# Side-chain swaps in a nanobody against a DUF2442 domain-containing protein

The target is a DUF2442 domain-containing protein: MRTAVVYRTEAQKLKDEFEKANYNDAKDPQFEMCVFSDGKVAQRWLVGSGSCVWWDDIEDLYTVHIYAHPDYGTRVEWSDGKVEQL

The starting nanobody, numbered sequentially along its chain, is: AVQLQASGGGFVQPGGSLRLSCAASGFTSSIYGMGWFRQAPGKEREFVSYIKSSNGSTYYEDSVKGRFTISRDNSKNTVYLQMNSLRAEDTATYYCAANAARPGDSIRRLYWGQGTQVTVSS

Structure prediction before any mutation:
């Protein structure tokens, strides 16, 4: 089982006029995730309503929340100390 | 050239239904999945639904669960979004996207189609 915390480090550069009141603050963690031994992922949002989502695997989560937003500067900080800058 | 052709948008009253279609062509590599995103004026583009090519698993944004259904044809190159029980807040430009490798390298990206307008108003 592996866990991570995810940030959107460049989101404030999107020039959204509501960005200062927006959930996409660069300093705030956006969601946590737990990757189970069978590859399934539990995602818990740390912003907004705090919803929880199940995923078949991490590639589906990455597609929807990371690949769809290449300009967010998404950073994934894994519990073993590994960091992905996406 | 890679192309995503979306259609099926329109004007509908609250409680109504629409079906969006998106056909992918020109991809030289496998399409790993396809989906729908939407953008209302003054808001960021948001996730709506996604279908995984390998096993057909589906994902939905919470606000559309139980109202929208994503499906695909047997070729896996065309996806549909059946939108039922439409509400005013569903008004947006809907964009089809495909997850595939770029021509010329192996890096996966989302490729975007033109938007189709969905307007829900009394």

All structures and outcomes here are computed predictions, and none has been tested at the bench.

## Glycine in place of Ser53

Is there any binding penalty from glycine in place of the binder's Ser53?

None; the prediction is a gain over the starting design. Neither residue at this CDR2 position keeps a hold on the target, so the contacts do not explain it. Glycine may let the loop bend more comfortably. This variant becomes the reference, the best design so far, on which swaps are made and judged.

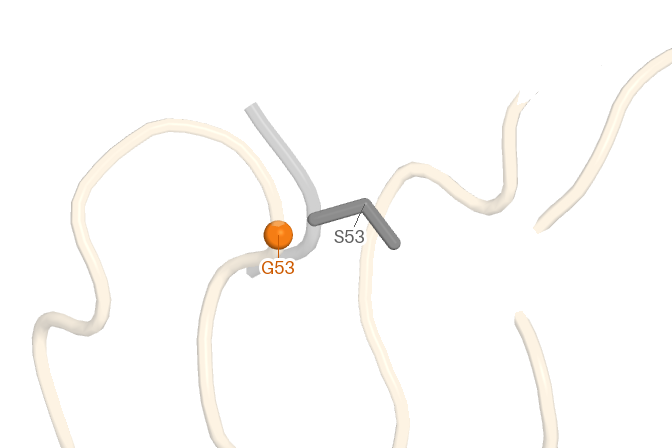
Glycine in place of Ser53, with old side chains gray, new ones orange and target residues blue, though none is near enough to appear here. Dashes in these pictures mark polar contacts in a single prediction; the text goes by what most predictions agree on, which may be fewer bonds.

## Proline in place of Asn99, arginine in place of Ser106

Are these CDR3 swaps likely to reinforce the interaction?

Yes, it is predicted to strengthen, and both are carried forward. Pro99 still rests against the target's Thr63 but gives up asparagine's hydrogen bond to it. Where serine had no lasting contact, the long Arg106 lies against the target's Tyr62, hydrogen-bonds to Tyr67 and forms a salt bridge with Glu84. Either that reach or a proline-stiffened loop could be responsible.

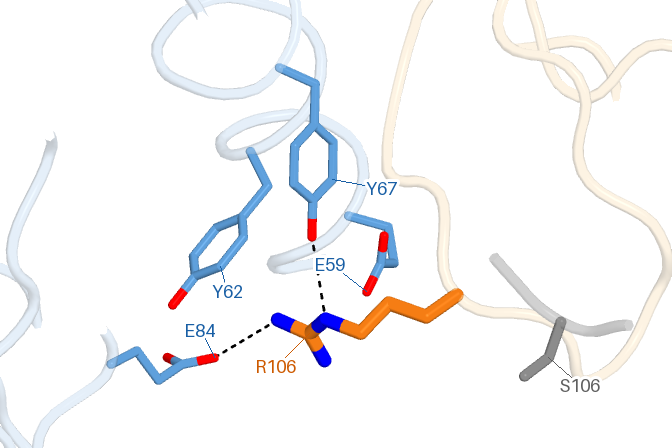
Arginine in place of Ser106, near target Glu59, Tyr62, Tyr67 and Glu84.

## Leucine in place of Tyr59, isoleucine in place of Arg108

Would you expect this variant to bind more poorly than the reference?

Yes, predicted binding is far poorer, and no reliable pose emerges. In CDR2, Tyr59 lies against the target's Trp55 and Asp60, and hydrogen-bonds to Asp60 and the backbone of Asp56. Leucine has neither the ring nor the hydroxyl. Arg108 in CDR3 only grazes the target's Tyr67 and Leu86, so tyrosine seems the costlier loss, although the swaps are not separated.

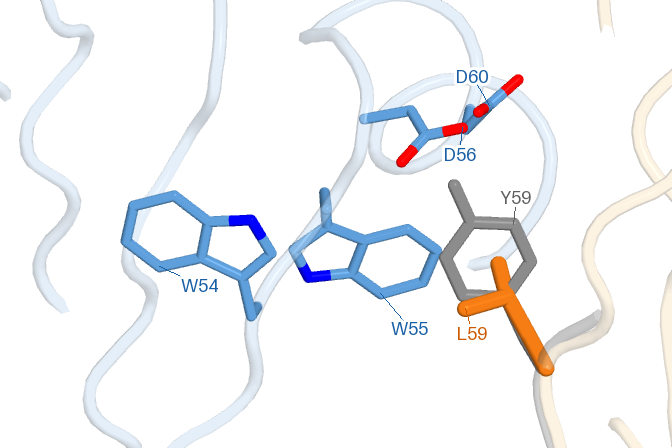
Leucine in place of Tyr59, overlaid on the reference pose beside target Trp55, Asp56 and Asp60.

## Histidine in place of Tyr50, tryptophan in place of Arg108

Does binding pay a price for these swaps?

Yes, a large one is predicted, and the binder cannot be placed with confidence. Tyr50 in CDR2 covers Thr63 and Val64 on a target helix, a patch that the smaller, more polar histidine may suit less well. Tryptophan also adds bulk at a marginal CDR3 contact and could share the blame.

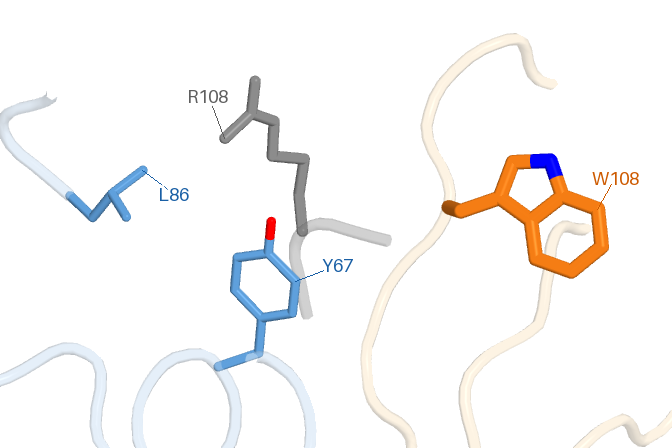
Tryptophan in place of Arg108, overlaid on the reference pose beside target Tyr67 and Leu86.

## Aspartate in place of Gly104, leucine in place of Arg106

Is this CDR3 pair likely to strengthen the interaction?

No, it is predicted to undermine it badly. Leu106 keeps none of arginine's contacts with the target's Tyr62, Tyr67 and Glu84, while position 104 has no steady partner before or after. The pose shifts, and the binder's Asn55 loses its hydrogen bond to target Asp56. Both swaps make the loop more negative, plausibly a drawback at an acidic site.

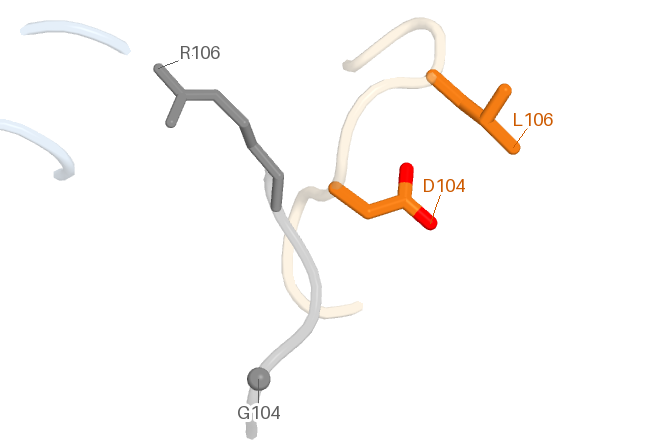
Aspartate in place of Gly104 and leucine in place of Arg106, with no target residue close enough to draw.

## Lysine in place of Tyr50, histidine in place of Lys52

A colleague wonders whether this CDR2 variant binds less well than the reference. Does it?

It is predicted to bind far less well, with no trustworthy pose. Lys52 forms salt bridges with the target's Asp57 and Asp60, which a shorter, mostly neutral histidine is unlikely to sustain. Meanwhile, lysine at 50 puts a charged chain where a ring covered the target's Thr63 and Val64.

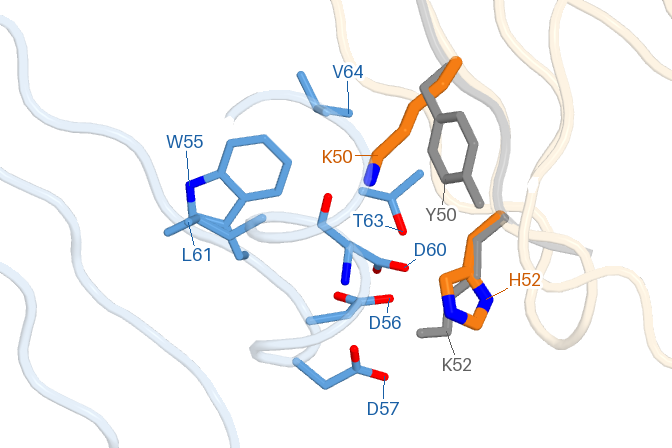
Lysine in place of Tyr50 and histidine in place of Lys52, overlaid near target Asp57, Asp60, Thr63 and Val64.

## Arginine in place of Lys52, phenylalanine in place of Ile107

Any binding penalty from this pair?

None is predicted, and no bonus either, so the reference stays. Arg52 preserves the salt bridges to the target's Asp57 and Asp60, suggesting that either positive side chain serves. In CDR3, Phe107 loses isoleucine's packing and backbone hydrogen bond with target Tyr67. Elsewhere, the binder's Tyr50 and Ser57 gain packing while Asn55 loses its hydrogen bond, changes that may cancel out.

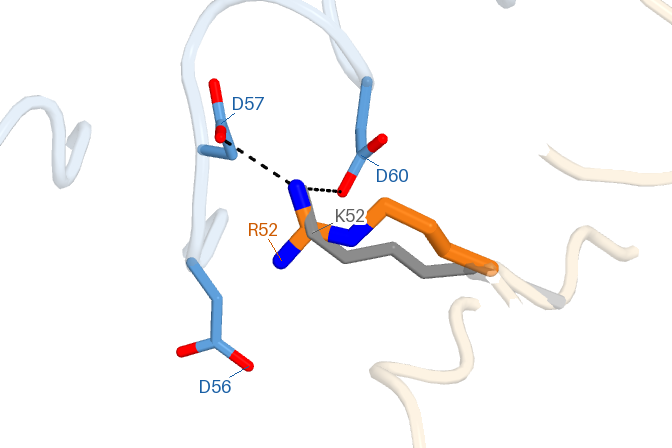
Arginine in place of Lys52, beside target Asp56, Asp57 and Asp60.

## Tryptophan in place of Tyr59, valine in place of Arg106

Should these swaps reinforce the interaction?

No, they are expected to weaken it. Trp59 still touches the target's Asp60 but lacks tyrosine's hydrogen bonds and its contact with Trp55. The short Val106 holds nothing steadily, and the binder's Leu110 parts from target Thr63. Lost polar contacts at either swapped position could account for the decline.

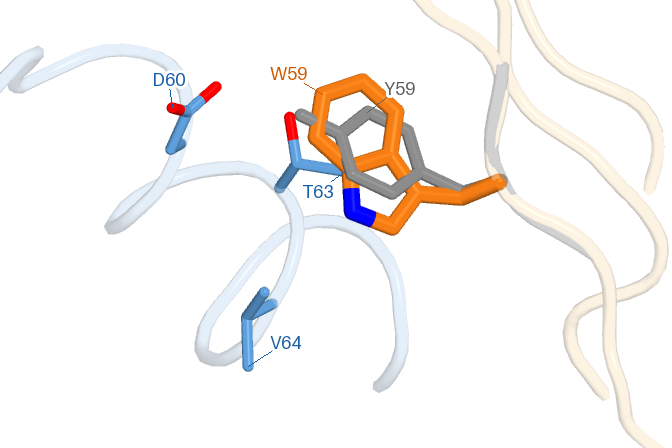
Tryptophan in place of Tyr59, near target Asp60, Thr63 and Val64.

## Valine in place of Tyr50

In your opinion, does this variant bind more poorly than the reference?

Yes, far more poorly by prediction, and it finds no convincing pose. This lone swap isolates position 50. Valine is hydrophobic, but probably too short to cover the target's Thr63 and Val64 as the tyrosine ring does.

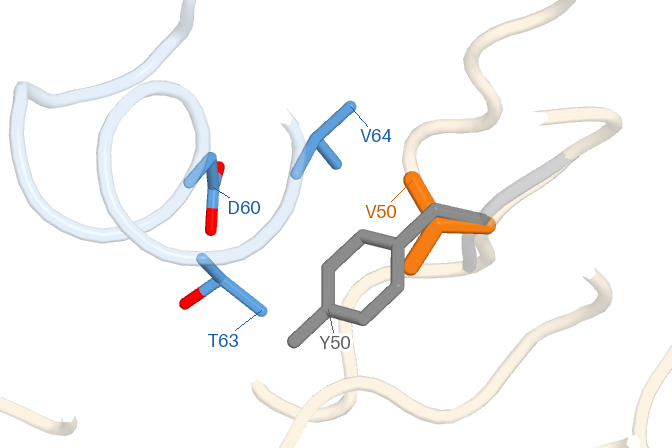
Valine in place of Tyr50, overlaid on the reference pose beside target Asp60, Thr63 and Val64.

## Glutamine in place of Tyr50, tyrosine in place of Leu110

Do these swaps cost any binding?

Yes, the computed cost is large, and the pose is uncertain. Leu110 in CDR3 nestles against the target's Thr63, Tyr67 and Ala68, where tyrosine may be too bulky. Glutamine removes the ring at 50, however, which might be enough to explain the result.

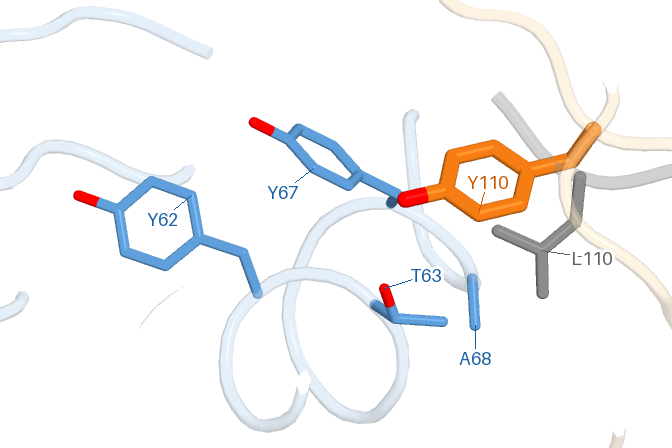
Tyrosine in place of Leu110, overlaid on the reference pose near target Thr63, Tyr67 and Ala68.

## Arginine in place of Tyr32, serine in place of Ala101

Is the interaction likely to be reinforced by this pair?

Yes, modelled binding improves, and both swaps enter the reference. Tyr32 in CDR1 had no stable contact, whereas Arg32 forms a salt bridge with the target's Glu59. Position 101 in CDR3 remains without a steady partner. The new charge pair is a plausible cause, though it is not tested alone, and the gain comes despite the binder's Arg106 losing its bridge to target Glu84.

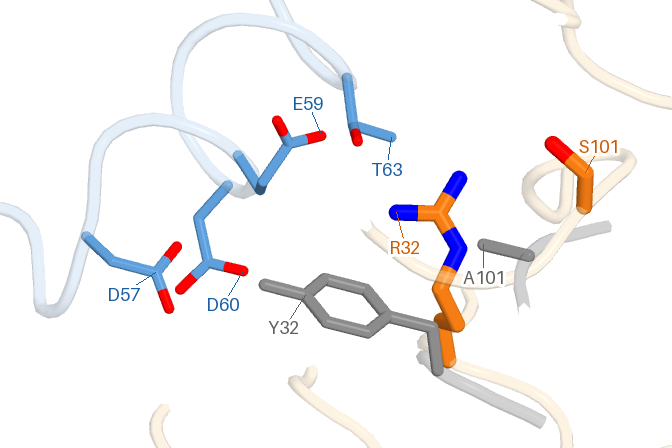
Arginine in place of Tyr32 and serine in place of Ala101, with target Asp57, Glu59, Asp60 and Thr63.

## Serine in place of Asn55, leucine in place of Arg108

How would you expect this variant to compare with the reference?

Its predicted binding is weaker. Asn55 in CDR2 hydrogen-bonds to the target's Asp56, which the shorter serine only brushes. Arg108 now rests on target Tyr67, which leucine hardly reaches. A new contact between the binder's Tyr50 and target Asp60 apparently does not compensate.

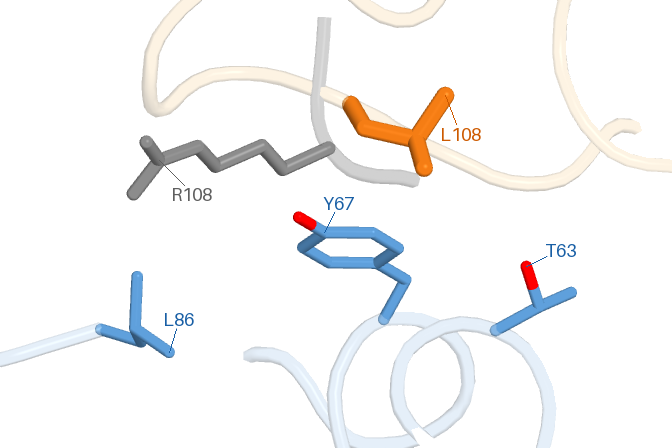
Leucine in place of Arg108, near target Thr63, Tyr67 and Leu86.

## Arginine in place of Ser54, leucine in place of Arg108

Is there a binding penalty here?

Yes, one is predicted. Arg54 in CDR2, like serine, finds no lasting partner, while Leu108 keeps contact with target Tyr67. The target's Asp56 loses its hydrogen bond from Asn55 and its packing with Lys52, although the binder's Tyr50 and Ser57 gain contacts. The disturbance around Asp56 or the charge removed at 108 may be responsible.

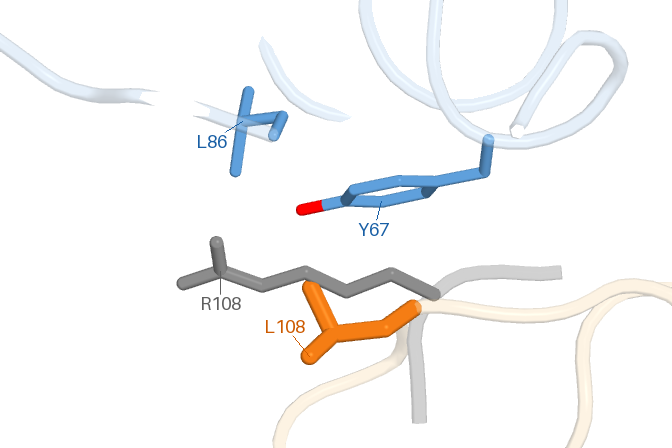
Leucine in place of Arg108, beside target Tyr67 and Leu86.

## Lysine in place of Tyr59

Is lysine here likely to strengthen the interaction?

No, predicted binding falls sharply, leaving no dependable pose. A positive charge might seem suited to the target's Asp56 and Asp60, but flexible lysine probably cannot reproduce a ring that lies against target Trp55 while positioning a hydroxyl for hydrogen bonding.

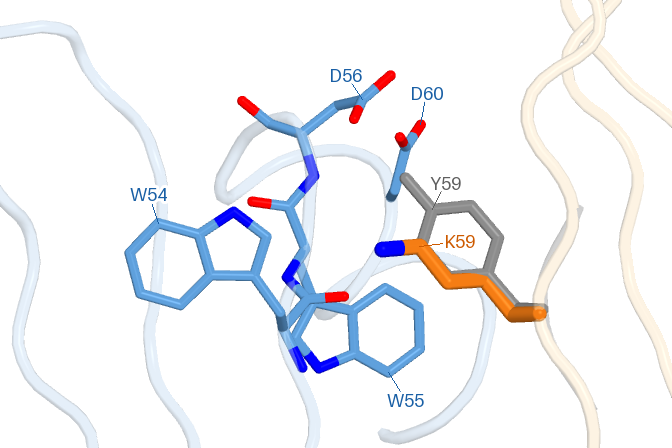
Lysine in place of Tyr59, overlaid on the reference pose beside target Trp55, Asp56 and Asp60.

## Serine in place of Tyr59

My colleague asks whether this variant binds more poorly than the reference. What is your view?

It is predicted to bind more poorly. Ser59 touches the target's Trp55 but makes none of tyrosine's hydrogen bonds, presumably because its hydroxyl falls short. The pose shifts: the binder's Arg45 meets target Phe18 and Arg32 meets Thr63, while its Phe37, Glu44 and Tyr50 lose contacts with Ala68, Tyr72 and Thr63, respectively.

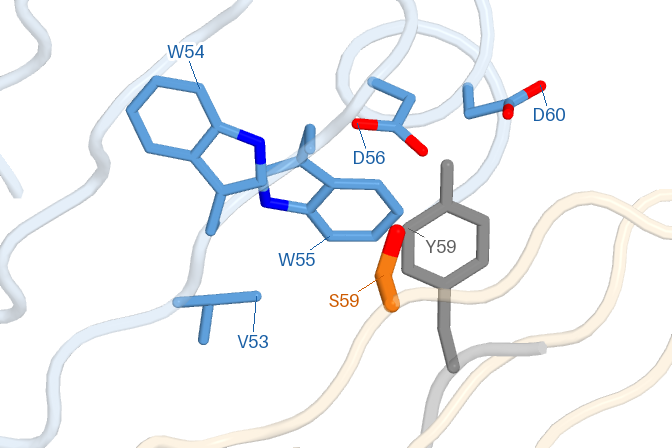
Serine in place of Tyr59, near target Trp54, Trp55, Asp56 and Asp60.

## Leucine in place of Asn55, aspartate in place of Ser57

Any cost to binding from these CDR2 swaps?

Yes, a heavy one is predicted. Both original residues hydrogen-bond to the target's Asp56. Leucine's side chain cannot do so, and aspartate sets a negative charge beside that carboxylate. Repulsion probably compounds the lost bonding.

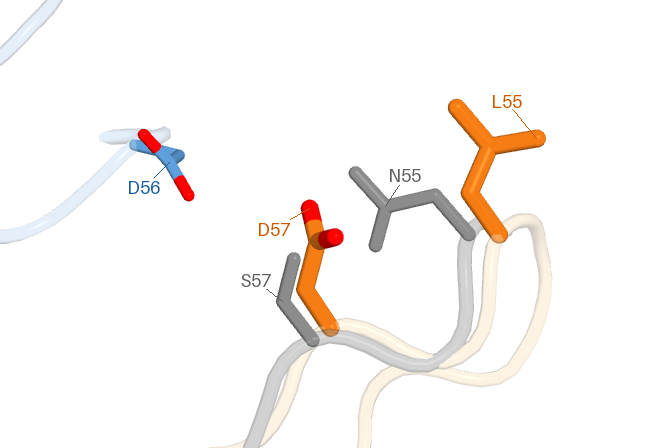
Leucine in place of Asn55 and aspartate in place of Ser57, beside target Asp56.

## Leucine in place of Tyr50, asparagine in place of Leu110

Would this pair reinforce the interaction?

No, it is expected to weaken it greatly, and no credible pose is found. Leucine lacks the flat ring that covered the target's Thr63 and Val64, while asparagine brings a polar amide where Leu110 met target Tyr67 and Ala68. Both swaps could erode nonpolar packing.

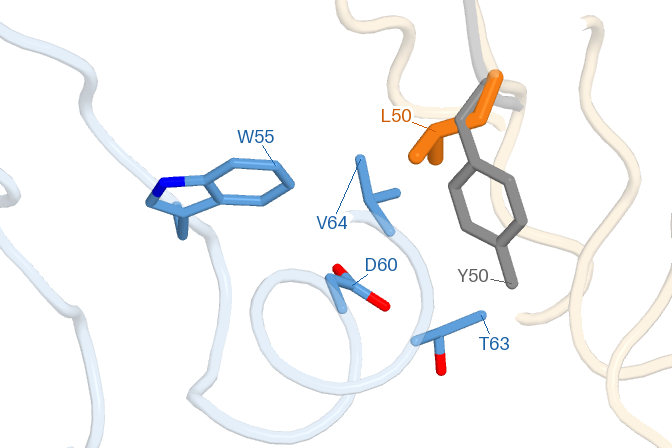
Leucine in place of Tyr50, overlaid on the reference pose near target Asp60, Thr63 and Val64.

## Valine in place of Lys52, tyrosine in place of Arg109

Would you judge this variant a weaker or stronger binder than the reference?

Much weaker, according to the prediction, and it adopts a different pose. Val52 touches the target's Asp60 but cannot form salt bridges with it or Asp57. Position 109 in CDR3 merely skims target Tyr67 either way, making the lost charge at 52 the likelier cause.

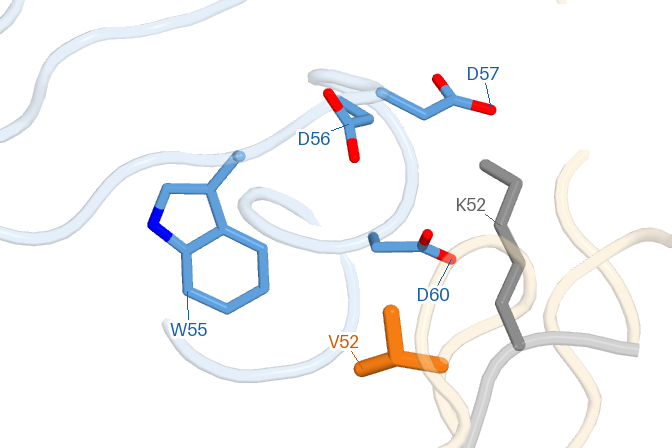
Valine in place of Lys52, near target Trp55, Asp56, Asp57 and Asp60.

## What this target wants from a binder

The best design carries Arg32, Gly53, Pro99, Ser101 and Arg106. It has a confidently modelled interface and is predicted to bind far better than the starting nanobody.

Its sequence is: AVQLQASGGGFVQPGGSLRLSCAASGFTSSIRGMGWFRQAPGKEREFVSYIKGSNGSTYYEDSVKGRFTISRDNSKNTVYLQMNSLRAEDTATYYCAAPASRPGDRIRRLYWGQGTQVTVSS

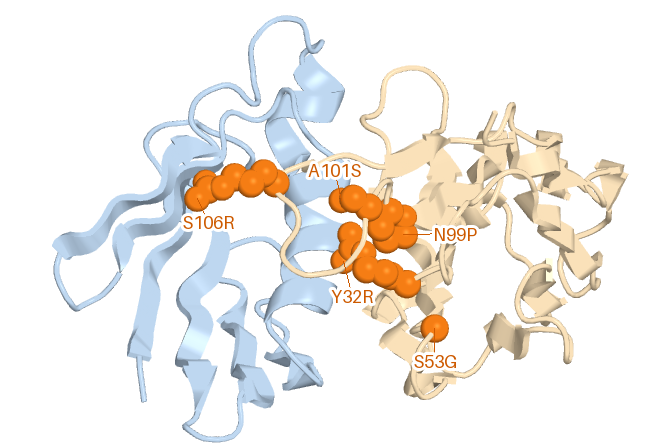
The final complex, with the target pale blue, the binder pale orange and side chains that differ from the start as orange spheres.

The predictions favor well-placed partners for the target's acidic residues: lysine or arginine at binder position 52 for Asp57 and Asp60, arginine at 32 for Glu59, and neutral hydrogen-bond donors at 55 and 57 for Asp56. Tyrosine at 59 combines packing with hydrogen bonding, and no replacement tried matches it.

Along the target's helical stretch from Thr63 to Ala68, they favor aromatic and nonpolar cover from the binder's Tyr50, Pro99 and Leu110, supported by framework Phe37, Phe47 and Trp112. They also favor keeping Gly53 and, less certainly, Arg106 and Arg108, which change only alongside other swaps.

They argue against removing the tyrosine at 50 or 59, neutralizing position 52, or placing a negative charge beside the target's Asp56.